The binder, a nanobody, covers a mostly greasy patch on its target, a Peptidase A2 domain-containing protein from the Patescibacteria group. Leucines and a proline on neighbouring strands form the floor. Around them lie a lysine, loops with an acidic residue and a glutamine, and a short helix that offers a phenylalanine and another acid. A good partner has to fill the greasy part and answer the polar groups at its rim.

Structures and binding effects alike are judged in silico, by how a model rates each interface; nothing here is measured.

Target sequence: MKFPYLKQPNLLNPQQPWISRPIIPIRISHKNNSLNISALIDSGADFCLFHSEIGRRLDIEIEKGKTLKFFGIEGSPINAHLHLVKIQVIDIDHSVTIPIAFTESPGVVAILGQLGFFDNFRIKFEKDRNIIEVTPVKRK

Starting nanobody, the first baseline: QVQLQESGGGLVQAGGSLRLSCAVSGITSGILAEYWYRQAPGKQRELVAIIILGDITLYADSAKGRFTISRDNTKNTVYLQMDNLKPEDTAVYYCNAFTKGESYWGQGTQVTVSS

Predicted starting complex, target first:
């Protein structure tokens, strides 16, 4: 499945007013709850990392998840709680159950990282063509 | 280069127990997680359990309270202890290891639970 890069305002550089990010639409589900969100594909992240409010909207008891501690890109500590969550990339008829780390850390919204996302999907980045190709790799 | 070999499958009566083993060999230092999946005939492969960084364990709803994943880090072996087995647990069980960018699979071991 092919997706365009998402253009976002570049508030820090007026000489480049827009930045294109590999952000794709996903549906996430837990038990009988689901919601659609946009998530950043980040091959440099070891884990899928979402803000805890997303988990609470799915009625996930965040603090009951196993604790994970690691460091962000700038060396800041990140405390998170792991839960298994079902995800579906929009327009791909394929759902997977993956570990998602939920954190209260400000500035984190939704990041799709190595464990969970890159072990279930092949990603081809063609930024010059405005194309992200997503292909499931763990299927029957 | 990681190689996985499952063992411990077989025929068991409902209510019984089995312990599956997954021997992990090769270059294991980059393993981020190991998984147990299962696939019943005519069904999609499903996650059963995951052990992250050799320590943190997570379970699918179908496995919670009955199955336990563990790892012996000195033997590089992942286990799945399956208790109170049901006919619905009949499947081929696969272990899987993920390193950054690469996924490695065992060949599977058959578990058959008779009523």

Residues are numbered sequentially along each chain, so the nanobody numbers follow no antibody scheme. In the starting model, the binder's second loop (CDR2) lies over the target's Lys66, Leu82, Leu84 and Pro99. Its third loop (CDR3) reaches the target's Asp46, Gln114, Leu115, Phe118 and Asp119. From the first loop (CDR1) side, Ala33 touches the target's Leu115 and Tyr35 hydrogen-bonds to Asp119. Each step below changes the current baseline, and a swap is kept only if the prediction improves.

Step 1: F98L

Position 98 is in CDR3. Categorise F98L: affinity-enhancing, affinity-reducing, or affinity-neutral.

Prediction: Affinity-reducing, by a wide margin. The baseline's Phe98 lies against the target's Gln114, Leu115, Phe118 and Asp119. For Leu98 the model finds no placement it can trust. A likely reason is that leucine is greasy but lacks the flat aromatic ring. The starting design remains the baseline.

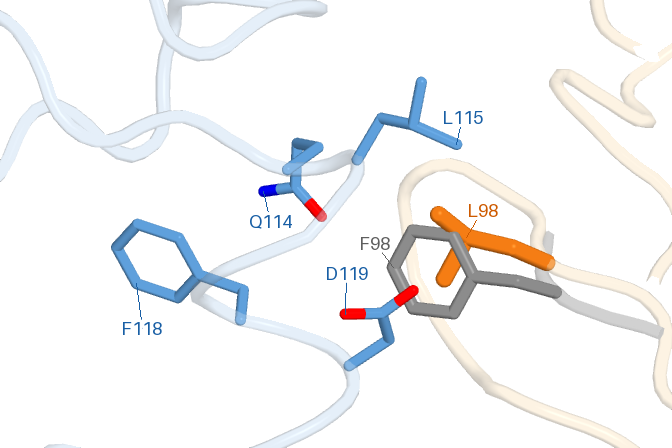
Close-up of F98L, with the old side chain in gray, the new one in orange and the target's Gln114, Leu115, Phe118 and Asp119 in blue. Each close-up shows one of several predicted models, with close polar atoms joined by dashes; the text counts only contacts that most of the models share.

Step 2: K100Y

Position 100 is also in CDR3. Gain, loss or no change from K100Y?

Prediction: Loss, and a large one. Lys100 forms a salt bridge with the target's Asp46 and rests on Gln114. Tyr100 has no reliable modelled position. Tyrosine carries no positive charge to pair with the acid, which probably counts against it. The baseline is unchanged.

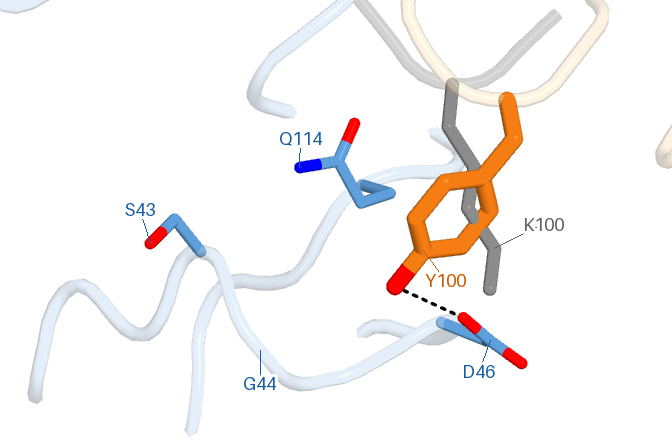
Close-up of K100Y with the target's Ser43, Gly44, Asp46 and Gln114.

Step 3: Y59R with K100G

One swap is in CDR2, the other in CDR3. Say whether Y59R and K100G together raise binding.

Prediction: They don't; they lower it greatly. Tyr59 only grazes the target's Leu84, while Lys100 holds the salt bridge to Asp46. Neither replacement can be placed with confidence. Glycine has no side chain to carry a charge, so the lost salt bridge may matter, but the pair is tested only together and the blame can't be divided. The baseline stays.

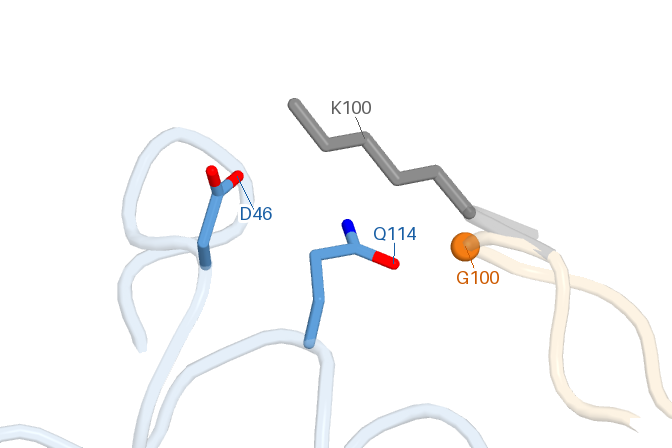
Close-up of K100G, laid onto the earlier design's pose, with the target's Asp46 and Gln114.

Step 4: T57A with F98Y

Again one swap falls in CDR2 and one in CDR3. Categorise T57A plus F98Y: affinity-enhancing, affinity-reducing, or affinity-neutral.

Prediction: Affinity-enhancing, by a plain margin. Thr57 hydrogen-bonds to the target's Lys66 through both backbone and side chain; Ala57 keeps only a faint touch there. Tyr98 holds all the packing of Phe98 and adds a hydrogen bond to the target's Gln114. The binder's Leu58 also comes to rest on Lys66. Tyrosine's ring plus its polar hydroxyl may suit this mixed spot, though the two swaps are not separated. Both carry forward into the new baseline.

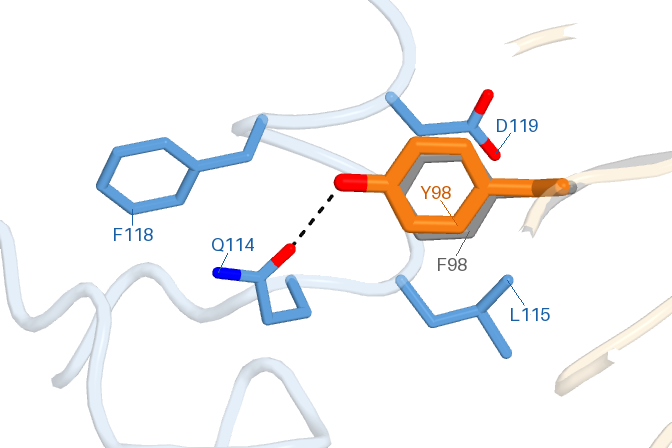
Close-up of F98Y with the target's Gln114, Leu115, Phe118 and Asp119.

Step 5: Y98W

Gain, loss or no change from Y98W?

Prediction: Loss, of plain size. Trp98 still packs on the target's Gln114, Leu115, Phe118 and Asp119, but its hydrogen bond now goes to the backbone of Gln114. Leu58 loses its contact with Lys66. Tryptophan's greater bulk may fit less comfortably here. Tyr98 stays in the baseline.

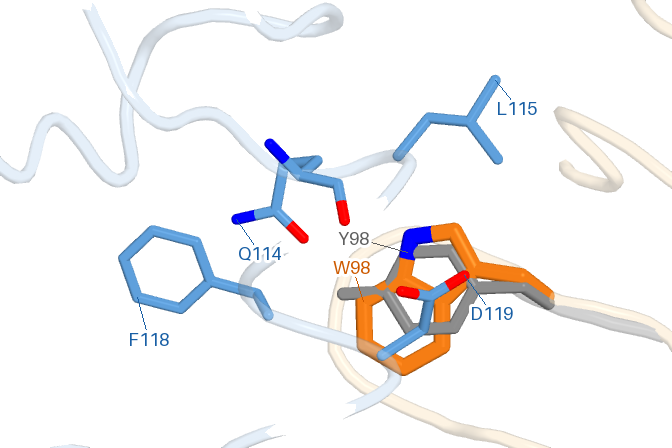
Close-up of Y98W with the target's Gln114, Leu115, Phe118 and Asp119.

Step 6: L53Y with Y98F

Position 53 is in CDR2. Say whether L53Y and Y98F together raise binding.

Prediction: They don't; they lower it, plainly rather than drastically. Tyr53 rests on the target's Phe47, just as Leu53 does. Phe98 keeps the aromatic packing but gives up the hydrogen bond to Gln114, and the binder's Ile52 loses its contact with Pro99. The missing hydroxyl is one plausible cause, but L53Y may contribute too. Neither swap is kept.

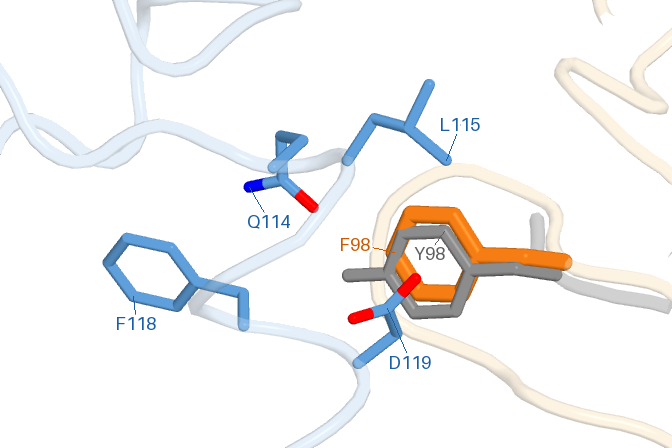
Close-up of Y98F with the target's Gln114, Leu115, Phe118 and Asp119.

Step 7: L58V

Position 58 is in CDR2. Categorise L58V: affinity-enhancing, affinity-reducing, or affinity-neutral.

Prediction: Affinity-reducing, strongly so. Leu58 lies on the target's Lys66, Leu82 and Leu84. Val58 keeps the two leucines but loses Lys66. Nearby, Ile52 comes away from Pro99 and Ile56 from Leu82. Valine is smaller, so it probably fills this greasy area less well. Leu58 stays.

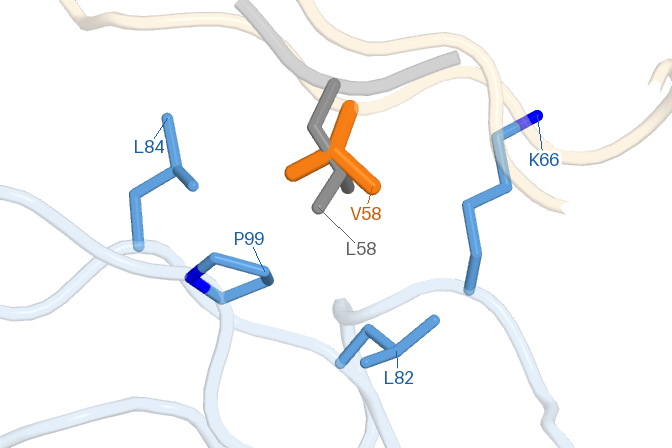
Close-up of L58V with the target's Lys66, Leu82, Leu84 and Pro99.

Step 8: A33G

Position 33 is in CDR1. Gain, loss or no change from A33G?

Prediction: Gain, of plain size. Yet the contacts only thin out: Ala33 packs on the target's Leu115, whereas Gly33 scarcely reaches it. Ile50 also loses Pro99, and Leu58 loses Lys66. The listed contacts do not explain the improvement. Gly33 joins the baseline.

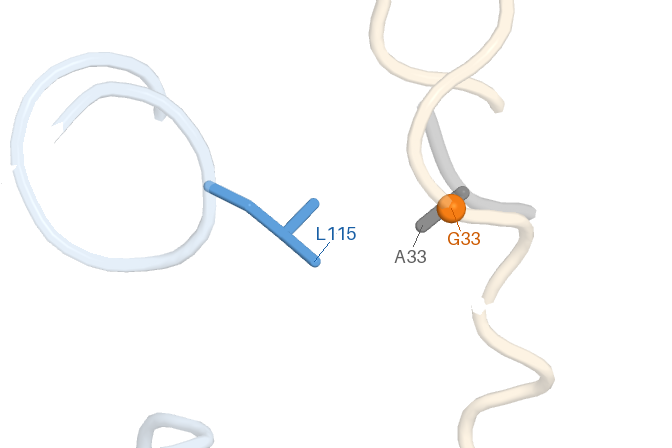
Close-up of A33G with the target's Leu115.

Step 9: L53K

Say whether L53K, in CDR2, raises binding.

Prediction: It does, plainly. Lys53 still lies against the target's Phe47, as Leu53 does; a lysine's long carbon chain can make greasy contact despite its charged end. The backbone hydrogen bond from the binder's Gly101 to Gln114 disappears, so the contacts leave the gain itself unexplained. Lys53 joins the baseline.

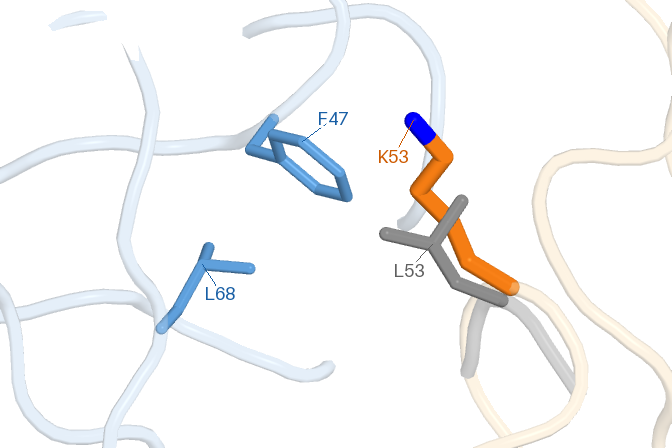
Close-up of L53K with the target's Phe47 and Leu68.

Step 10: T99A

Position 99 is in CDR3. Categorise T99A: affinity-enhancing, affinity-reducing, or affinity-neutral.

Prediction: Affinity-neutral. Neither Thr99 nor Ala99 makes a steady contact with the target, so there is little at the interface for the swap to disturb. With no improvement to bank, the baseline keeps Thr99.

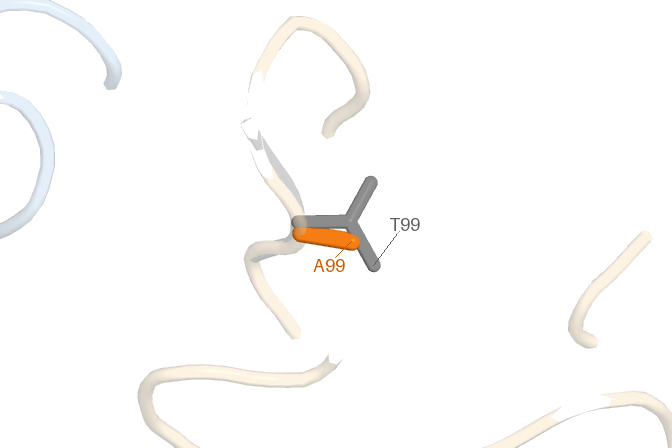
Close-up of T99A, where no target residue is close enough to be drawn.

Step 11: G33S

Gain, loss or no change from G33S?

Prediction: Loss, and a large one. Ser33 itself touches the target's Leu115 as faintly as Gly33 does. The differences are around it: Leu32 loses Asp46, Tyr35 loses its packing on Leu115, and Ile50 trades Leu115 for Pro99. Serine's added size may disturb these neighbours. Gly33 is retained.

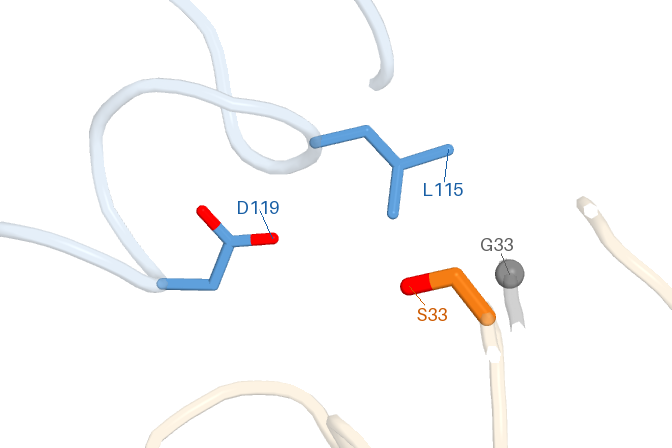
Close-up of G33S with the target's Leu115 and Asp119.

Step 12: Y35H with I52L

These swaps are in CDR1 and CDR2. Say whether Y35H and I52L together raise binding.

Prediction: They don't; they lower it severely. Tyr35 packs on the target's Leu115 and hydrogen-bonds to Asp119, but His35 barely meets either. Ile52 sits firmly on Phe47, Leu82, Pro99 and Leu115; Leu52 touches the area only lightly. Lys53 and Ile56 lose contacts as well. The loss of firm contact at both positions may explain the drop, without showing which swap matters more. The baseline holds.

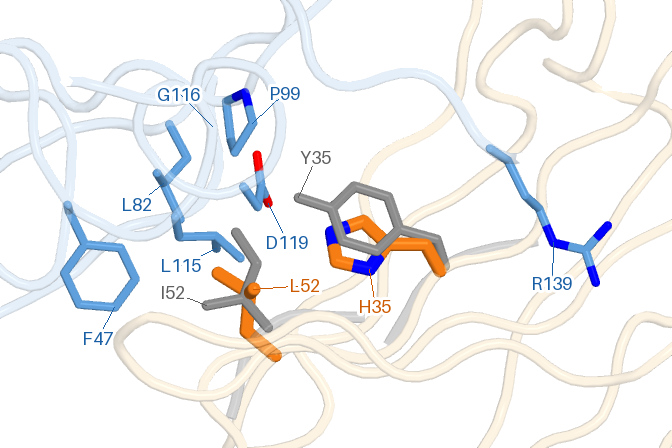
Close-up of Y35H and I52L with the target's Phe47, Leu82, Pro99, Leu115, Gly116, Asp119 and Arg139.

Step 13: I50Q

Position 50 is in CDR2. Categorise I50Q: affinity-enhancing, affinity-reducing, or affinity-neutral.

Prediction: Affinity-reducing, by a wide margin. Ile50 packs on the target's Leu115, while Gln50 gets no dependable placement. A polar side chain is probably a poor match for that greasy neighbour. Ile50 stays.

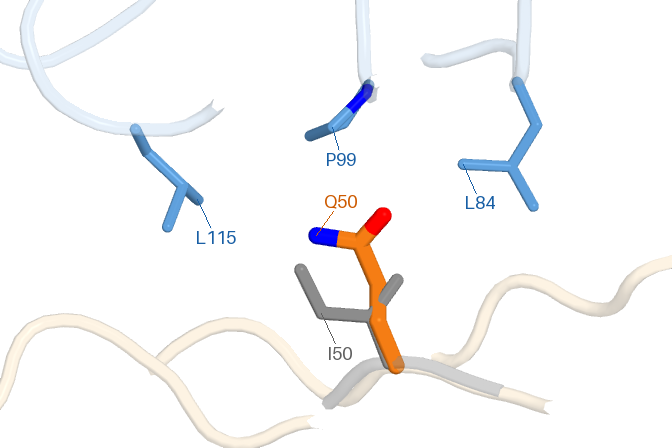
Close-up of I50Q, laid onto the earlier design's pose, with the target's Leu84, Pro99 and Leu115.

Step 14: Y98I

Gain, loss or no change from Y98I?

Prediction: Loss, and a large one. Ile98 still packs on the target's Leu115 and Asp119 but loses Gln114, including the hydrogen bond, and Phe118. Leu58 also leaves Pro99, and the binder's Arg45 comes near the target's Arg139, placing like charges together. Isoleucine has neither a ring nor a polar group, which plausibly accounts for much of this. Tyr98 stays.

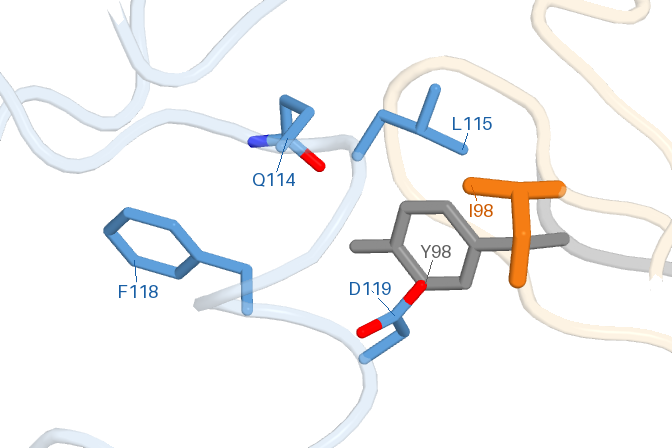
Close-up of Y98I with the target's Gln114, Leu115, Phe118 and Asp119.

Step 15: L32Y with I56V

The swaps are in CDR1 and CDR2. Say whether L32Y and I56V together raise binding.

Prediction: They don't; they lower it greatly. Tyr32 keeps Leu32's contacts with the target's Asp46 and Leu115, and adds Gln114 and a hydrogen bond to Asp46. Val56 keeps Lys66 and Leu82 but loses Leu68. Meanwhile Lys100 loses its salt bridge with Asp46. That lost charge pairing may outweigh the new hydrogen bond, though the two swaps can't be told apart. Neither is kept.

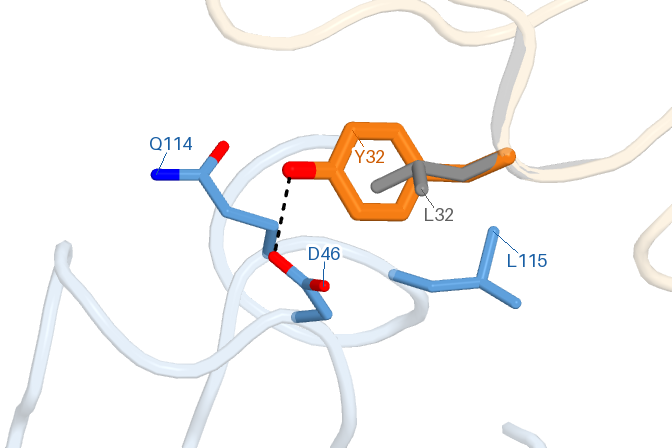
Close-up of L32Y with the target's Asp46, Gln114 and Leu115.

Step 16: I52Y with L58F

Both positions are in CDR2. Categorise I52Y plus L58F: affinity-enhancing, affinity-reducing, or affinity-neutral.

Prediction: Affinity-reducing, by a wide margin. Ile52 covers the target's Phe47, Leu82, Pro99 and Leu115, and Leu58 covers Leu82, Leu84 and Pro99. Neither aromatic replacement has a trustworthy pose. Two bulkier side chains may be too much for this area, but their effects are not separated. The baseline is unchanged.

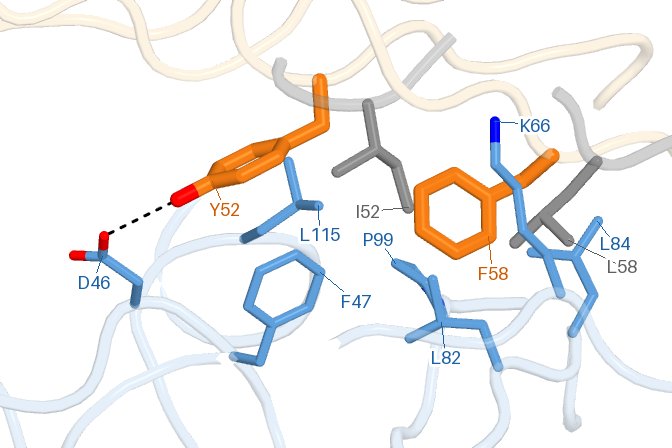
Close-up of I52Y and L58F with the target's Asp46, Phe47, Lys66, Leu82, Leu84, Pro99 and Leu115.

What this target wants

The best design overall is the baseline left by step 9. It differs from the start by A33G, L53K, T57A and F98Y, and is predicted to bind far better.

Final sequence: QVQLQESGGGLVQAGGSLRLSCAVSGITSGILGEYWYRQAPGKQRELVAIIIKGDIALYADSAKGRFTISRDNTKNTVYLQMDNLKPEDTAVYYCNAYTKGESYWGQGTQVTVSS

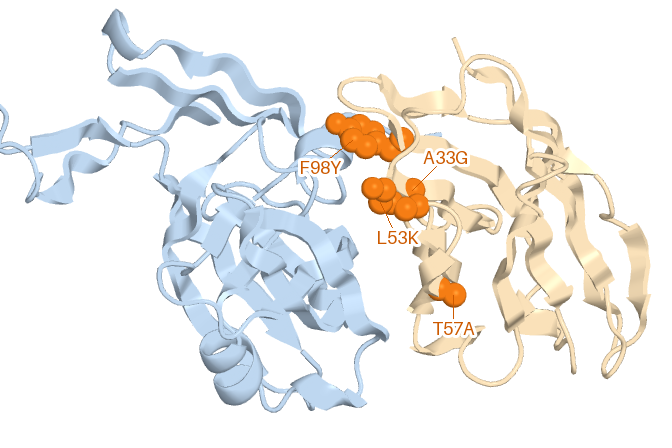
The whole final complex, with the target pale blue, the binder pale orange and the side chains that differ from the start shown as orange spheres.

The predictions favor a greasy CDR2 core. Ile50, Ile52, Ile56 and Leu58 cover the target's leucines and Pro99. A polar glutamine at 50 and a smaller valine at 58 each cost a lot on their own. The alternatives at 52 and 56 also fare badly, but only alongside other swaps.

At 98, they favor an aromatic ring with a polar hydroxyl, facing Gln114, Leu115, Phe118 and Asp119. Leucine and isoleucine fall far short, and tryptophan is plainly worse than tyrosine. Phenylalanine looks weaker too, though each comparison with it includes a second swap.

At 100, a positive charge facing Asp46 is favored: tyrosine alone is much worse, and glycine fails in company with Y59R. Tyr35, which bonds to Asp119, also seems worth keeping, though histidine is tried only with I52L.

Position 33 favors glycine, with alanine behind it and serine far worse. Position 53, beside Phe47, favors lysine over leucine. Alanine at 57 is acceptable within a winning pair, but its own effect is unknown. Position 99 appears free to vary, at least between threonine and alanine.

What to avoid, on these predictions, is polarity against Leu115 at position 50, lost bulk at 58, added bulk at 33, and anything that costs Lys100 its partner.